Mutating a nanobody against rhodocoxin

The target is rhodocoxin from Bacteroidota: MENIITINVEDRDGTRQEVQVPTDVNLSLMEILKASEYDILATCGGMALCATCHVEVISGAENLTQAEDQELDMLDTLPDADDNSRLACQLRLTDMNNGLTIKIKGSLQ

The starting binder is a nanobody, numbered sequentially along its chain: QLQLVESGGGLVQAGGSMRLSCAASRNFDVDSMGWHRQAPGKQRELVAKIREGITNRADSVKGRFTISRDNTKNTVYLQMNSLKVEDTAVYYCAATQYGTYKTYWGQGTQVTVSS

Here is the predicted structure of the unmutated complex.
Amino acid sequence: MENIITINVEDRDGTRQEVQVPTDVNLSLMEILKASEYDILATCGGMALCATCHVEVISGAENLTQAEDQELDMLDTLPDADDNSRLACQLRLTDMNNGLTIKIKGSLQ
Amino acid sequence: QLQLVESGGGLVQAGGSMRLSCAASRNFDVDSMGWHRQAPGKQRELVAKIREGITNRADSVKGRFTISRDNTKNTVYLQMNSLKVEDTAVYYCAATQYGTYKTYWGQGTQVTVSS
Repeated sequence: MENIITINVEDRDGTRQEVQVPTDVNLSLMEILKASEYDILATCGGMALCATCHVEVISGAENLTQAEDQELDMLDTLPDADDNSRLACQLRLTDMNNGLTIKIKGSLQ
Repeated sequence: QLQLVESGGGLVQAGGSMRLSCAASRNFDVDSMGWHRQAPGKQRELVAKIREGITNRADSVKGRFTISRDNTKNTVYLQMNSLKVEDTAVYYCAATQYGTYKTYWGQGTQVTVSS
């Protein structure tokens, strides 16, 4: 049996949805958002070389891994990034992340 | 042409339960399936969908509605529990065909929740 967590996703238009995710298949938040058909370009394929998977963490940040230097460097290039910004490709969700709430911010250019 | 056949629906008392079903044509390779609803005077809204084992559902039905899919039958189910009067709407099955961006819709089924 797989472990299921629930996360909350706010799209760019403010619409919120509850997304139920199995955690035993080692998915990144970017992969979850793309599988849920959110409009995420993810042009770097998860290498943290672009910011198209930019999200804001509304709640639950205390249970996420810390951003490493490459992620922080990319976030520093974004005019709309703040202290709650992360790259979704760098966030692998576990059973500790039940209740995580995020907002999609990545560019569609 | 893809066809979606909805079943279920009808009148139910508040606090009750109902299950909707929607089957896609046998020759249709379905990517995602889900349910939307439209109450009188309101815009159609996503209720729940399922794709690749991941489910999305509207915050308004959190804890009350559960979507599931039987891939062998190309059929999606919506289990609706703890129904409220505000759940009254026409419920539409939606599916996307694999390899396209097109969404196909069922004919809609009325769900009426009485107090």

All structures and effects on binding described here are computed predictions, not measurements.

Is R51M+T55I+N56Q, in the binder's CDR2, expected to enhance or reduce affinity? It is expected to reduce it sharply. In the starting design, binder R51 forms a salt bridge with target E37 and hydrogen bonds to the backbone of target K34 and A35. Binder T55 hydrogen bonds to target Q20, and binder N56 to target Q17 and S36. The variant has no reliable bound structure. Methionine cannot supply arginine's polar contacts, but any of the three mutations could be responsible. The starting design remains the reference, the best design so far, on which each trial is built and against which it is judged.

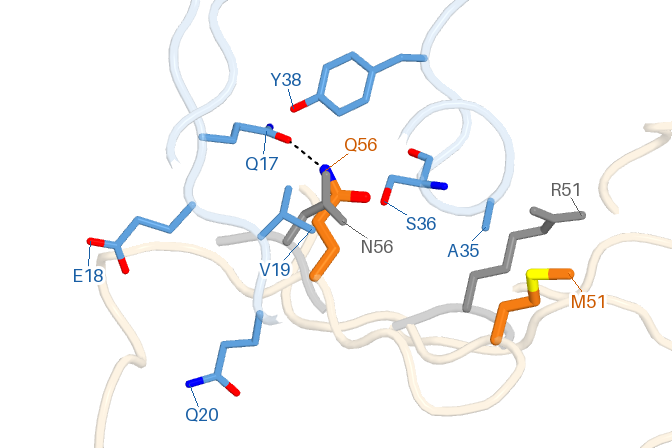
Binder N56Q and R51M, with old side chains in gray, new ones in orange, and target residues including Q17, A35 and S36 in blue. In every panel, a dashed line is a polar contact in that particular model; some don't hold up in repeat predictions, and the text doesn't count them.

Is predicted binding preserved, improved or reduced following E52I? It is greatly reduced. Binder E52, in CDR2, only grazes target A35, yet with isoleucine there the complex becomes uncertain. The contacts do not explain this, though a branched, hydrophobic side chain may suit the loop poorly.

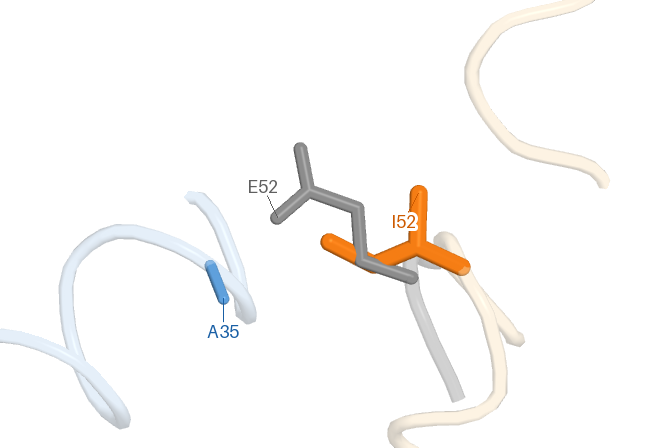
Binder E52I, laid onto the reference pose, near target A35.

Is it true that T55I+N56Q+R57Y would leave binding unaffected? No, binding is predicted to drop steeply. In the reference, binder T55 and R57 pair their backbones with target Q20 and E18, on a strand, and R57 adds packing and a salt bridge with E18. Tyrosine lacks the charge for that bridge, which may be part of why this triple mutant cannot be placed with confidence.

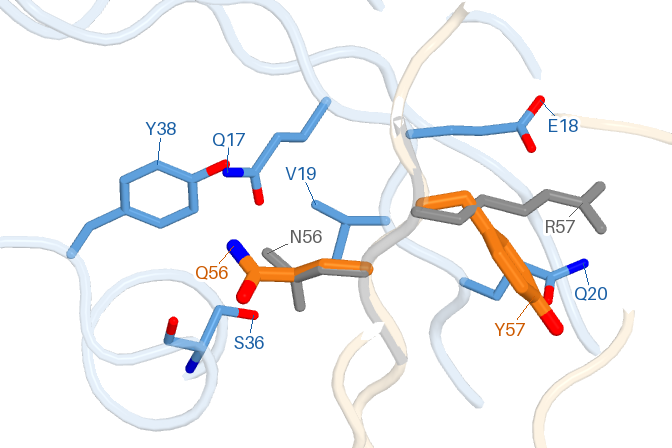
Binder N56Q and R57Y, laid onto the reference pose, with target Q17, E18 and S36.

After T55F, does the nanobody bind more or less avidly? Far less avidly, according to the prediction, and no convincing complex emerges. Binder T55 hydrogen bonds to target Q20 through both backbone and side chain. Phenylalanine removes the hydroxyl, and its large, rigid ring may be hard to accommodate where the two backbones meet.

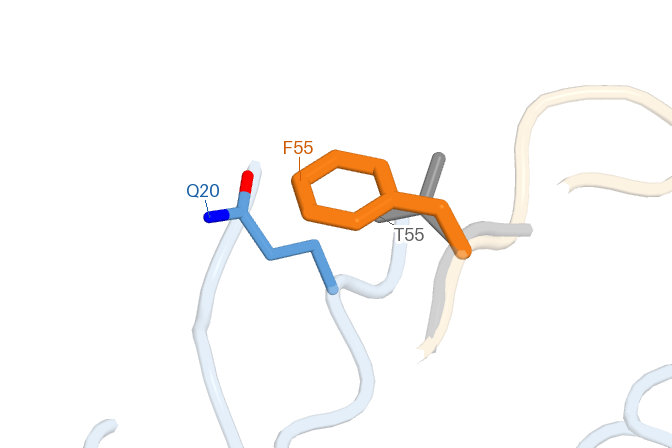
Binder T55F beside target Q20.

Is D31Q likely to hurt the interaction with the target? Yes, it is predicted to hurt badly. Binder D31, in CDR1, lies close to target E37, so a neutral glutamine should in principle relieve repulsion between the two acids. Instead the binder loses its well-defined position, a result the contacts leave unexplained.

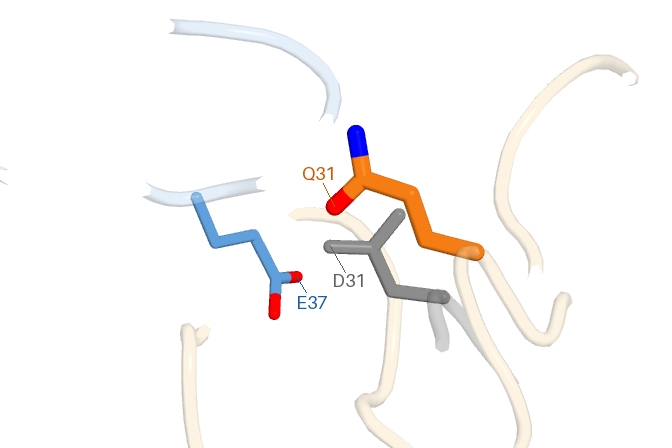
Binder D31Q beside target E37.

Should G53E+T55I+N56Q be expected to raise or lower affinity? It is expected to lower it greatly, with no dependable binding geometry. Binder G53 sits lightly against target Q20 and P22. Glutamate there restricts a flexible backbone and brings another acid toward a site that already has two. The accompanying mutations alter the side chains that hydrogen bond to target Q20, Q17 and S36, so G53E cannot be blamed alone.

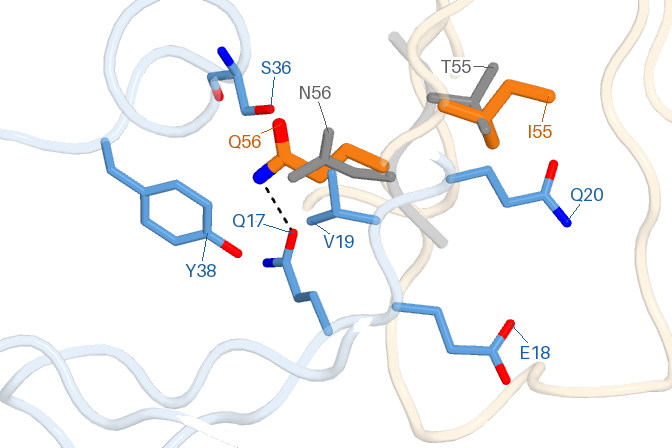
Binder N56Q and T55I with target Q17, Q20 and S36.

Following R57H, is modelled binding preserved, improved or reduced? It is much reduced, and the docking becomes uncertain. Binder R57 packs against target E18 and pairs with its charge. Histidine is shorter and mostly neutral, so this single mutation suggests that the position needs reach, positive charge or both.

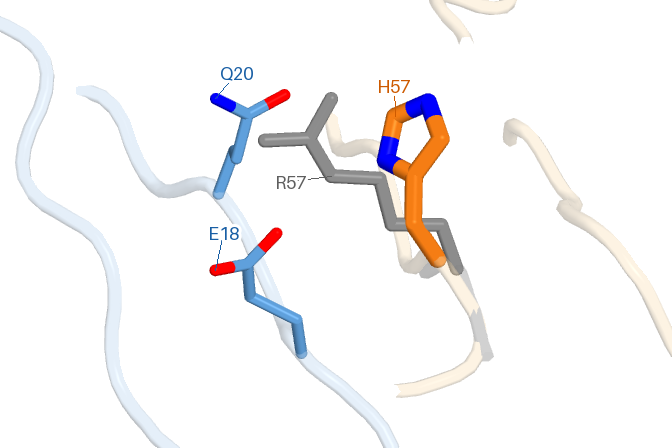
Binder R57H, laid onto the reference pose, with target E18 and Q20.

Would T96K, in CDR3, leave binding unaffected? No, binding is predicted to rise. Binder T96 hardly reaches target E37, whereas the longer, positive lysine forms a salt bridge with it, joining binder K49 around that acid. A bridge between binder framework residue K62 and target E18 disappears, but the exchange appears worthwhile. T96K is carried forward in the new reference.

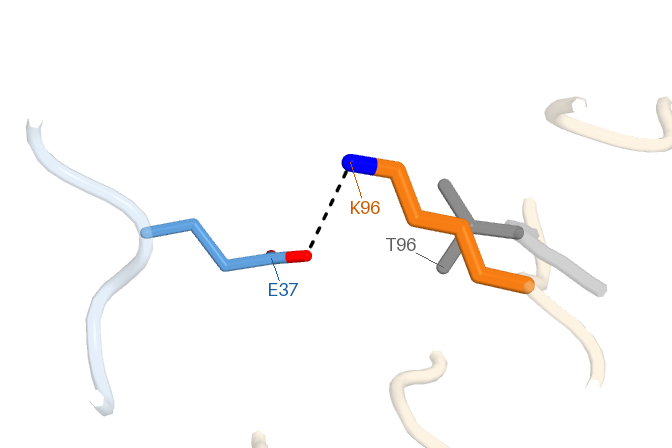
Binder T96K beside target E37.

After K49Q+R51Y+R57M, is the target held more or less tightly? Much less tightly, the prediction says. In the reference, binder K49 bridges to target E37 and hydrogen bonds to the backbone of target S36. Binder R51 bonds to the backbone of target K34 and A35, and binder R57 bridges to target E18. Removing three positive charges that face an acidic surface plausibly explains why no credible complex remains.

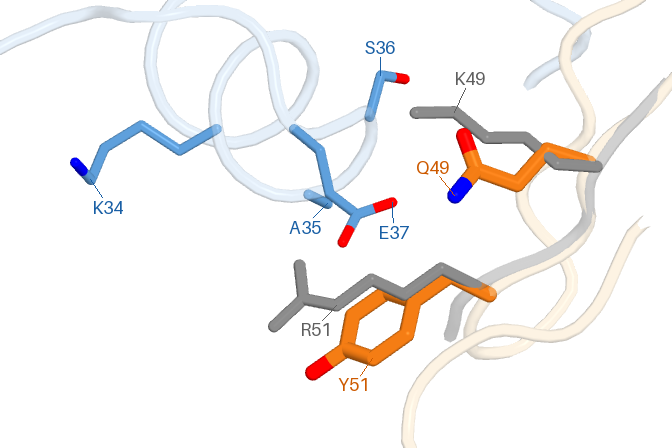
Binder R51Y and K49Q, laid onto the reference pose, with target K34, A35, S36 and E37.

Could you say whether T55I+N56V+R57Y is likely to hurt the interaction? Yes, severe harm is predicted, and the binder's placement is unresolved. These mutations strip out the side-chain hydrogen bonds to target Q20, Q17 and S36, along with the salt bridge to target E18. Given the R57H result, losing arginine is a reasonable suspect, though this trial does not isolate it.

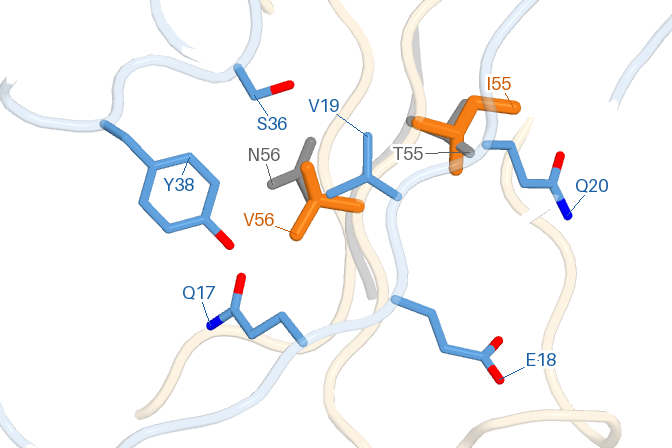
Binder N56V and T55I with target Q17, V19, Q20 and S36.

Is N56Q on its own expected to be affinity-enhancing or affinity-reducing? It is expected to be strongly reducing, with no trustworthy bound structure. Binder N56 hydrogen bonds to target Q17 and S36. Glutamine offers the same amide one carbon farther out, which suggests that space here is tight. This mutation might also account for the earlier losses that included it, leaving its companions' effects unknown.

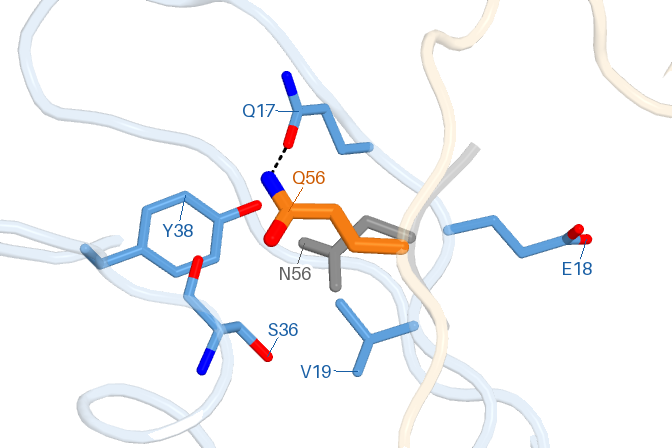
Binder N56Q among target Q17, V19, S36 and Y38.

Is computed binding preserved, improved or reduced following N56V+R57K+K102E? It is improved. Binder V56 trades asparagine's hydrogen bonds for packing against target Q17, V19 and S36, while binder K57 keeps the backbone pairing and salt bridge with target E18 and packs against it. Binder position 102, in CDR3, has no steady target contact before or after. Elsewhere, binder D59 now rests against target R16, binder R51 loses its bond to target K34, and binder I54 no longer packs against target I32.

Valine at 56 appeared earlier in a heavy loss, alongside T55I and R57Y. A compact hydrophobic residue may work here provided its neighbors are suitable, though no single mutation can take the credit. All three enter the reference.

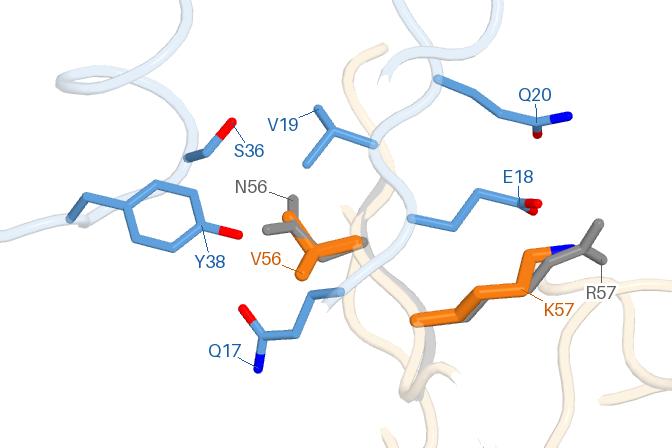
Binder N56V and R57K with target Q17, E18, V19 and S36.

Is it true that R51K+I54L+K96R would make no difference to binding? No, predicted binding falls sharply, and the complex is no longer well defined. In the reference, binder R51 bonds to the backbone of target A35 and packs against target E37, binder I54 brushes target residues including V19, P22 and L27, and binder K96 bridges to E37. Each replacement keeps the charge or hydrophobic character, so exact shape probably matters at one or more of these positions.

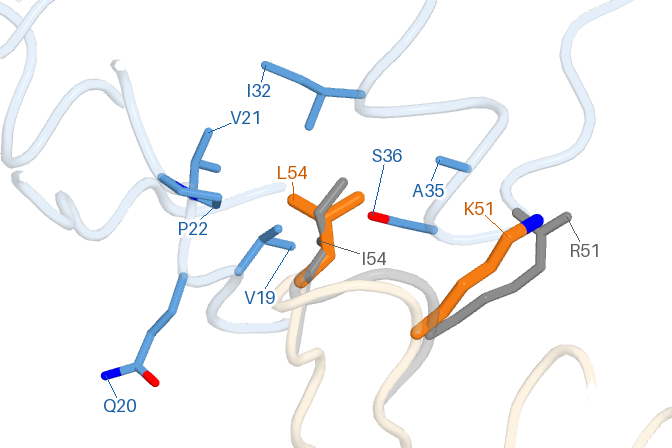
Binder I54L and R51K with target V21, P22, I32 and A35.

After E52D+G53N+K96T, does the nanobody bind more or less avidly? Less avidly, as modelled. Binder position 52 still has no steady contact, and binder N53 skims target Q20 and P22 much as glycine does. The clearer changes are at target E37, which loses both its salt bridge with binder K96 and its packing with binder R51. This agrees with the earlier gain from T96K, although the CDR2 mutations may contribute.

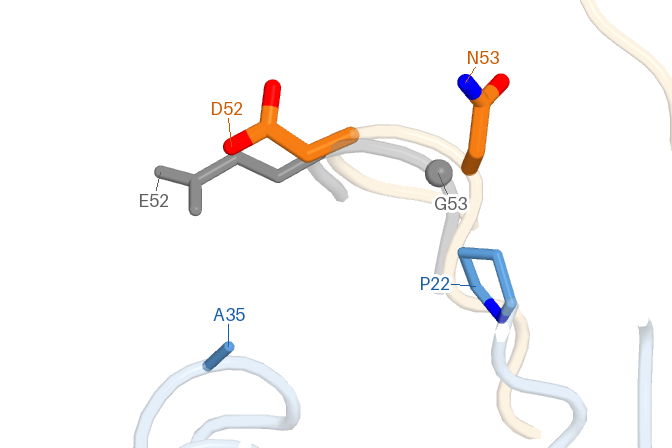
Binder G53N and E52D near target P22 and A35.

Is S32V+E52G+T55L likely to hurt the interaction? No, it is predicted to help. Binder L55 keeps the backbone pairing with target Q20 and replaces threonine's side-chain hydrogen bond with packing, perhaps fitting where the bulkier phenylalanine could not. Binder V32, in CDR1, only grazes target E37, as serine does. Binder G52 makes no steady contact, but may let the loop bend in a way isoleucine resists. Binder D31 is no longer close to the like charge of target E37, and binder R51 stops packing against that residue. The contributions cannot be separated, and all three mutations join the reference.

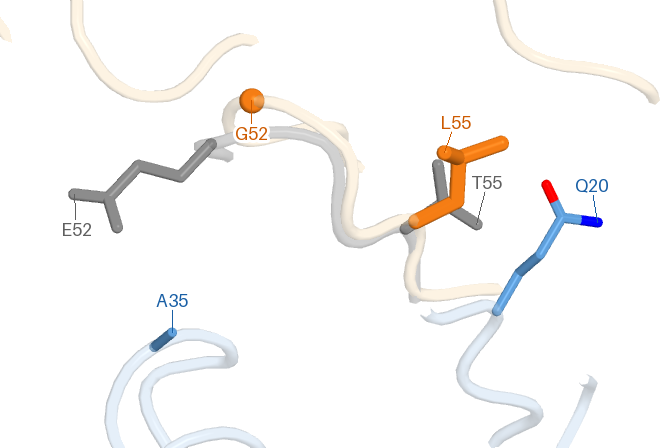
Binder T55L and E52G with target Q20 and A35.

Is R51V expected to enhance or reduce affinity? It is expected to reduce it greatly. Binder R51 is by now left with a hydrogen bond to the backbone of target A35, which a short, nonpolar valine side chain cannot make. The variant finds no reliable position on the target, suggesting that arginine matters more than its sparse contacts imply.

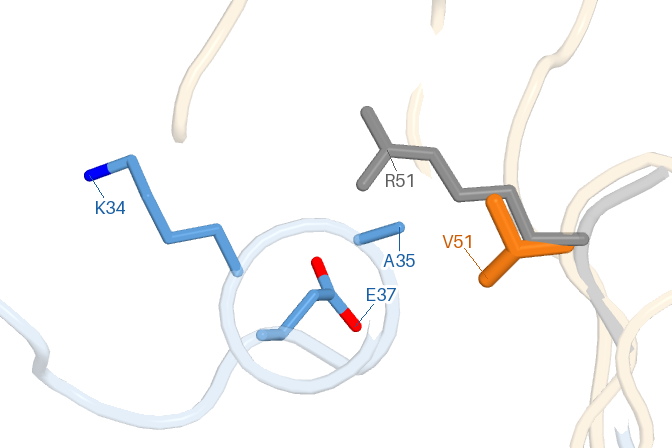
Binder R51V, laid onto the reference pose, with target K34, A35 and E37.

Is predicted binding preserved, improved or reduced following L55I+V56G+K96E? It is drastically reduced, and the bound arrangement is uncertain. Glycine removes the binder side chain that packs against target Q17, V19 and S36, and isoleucine changes the shape presented to target Q20. Glutamate at binder position 96 puts a like charge where lysine bridged to target E37. Any of these could contribute, and the reference stands.

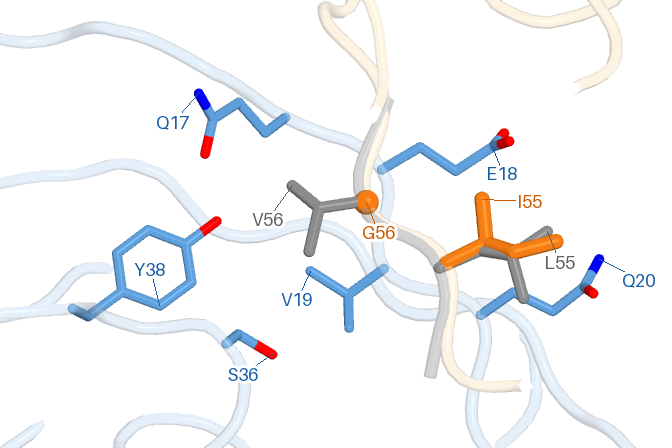
Binder V56G and L55I, laid onto the reference pose, with target Q17, V19, Q20 and S36.

The best design overall carries S32V+E52G+T55L+N56V+R57K+T96K+K102E. It has a confidently modelled interface and is predicted to bind far better than the starting nanobody.

Its sequence is: QLQLVESGGGLVQAGGSMRLSCAASRNFDVDVMGWHRQAPGKQRELVAKIRGGILVKADSVKGRFTISRDNTKNTVYLQMNSLKVEDTAVYYCAAKQYGTYETYWGQGTQVTVSS

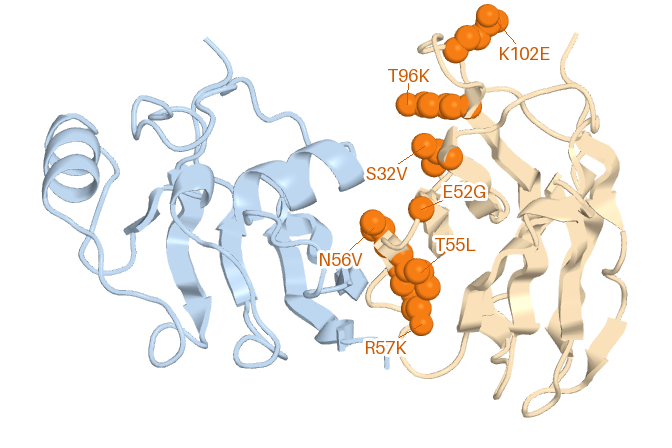
The whole final complex, with the target in pale blue, the binder in pale orange, and side chains that differ from the start as orange spheres.

The predictions favor a binder that pairs its backbone with the target's exposed strand and offers positive charges to the nearby acids. Binder L55, K57 and D59 make the backbone pairings with target Q20, E18 and R16, respectively, supported by binder I54 against target V21 and binder K62 against target E18. Binder position 57 suits lysine or arginine for the bridge to target E18, lysines at 49 and 96 serve target E37, and arginine at 51 reaches the backbone of target A35. Leucine at 55 and valine at 56 supply modestly sized packing groups, though each is favored only as part of a combination.

The predictions argue against an aromatic ring at binder position 55, the longer glutamine at 56, and removing the positive side chains at 51, 57 or 96. They also disfavor D31Q and E52I, so even a binder residue that seems idle or poorly matched to the target deserves caution before it is replaced.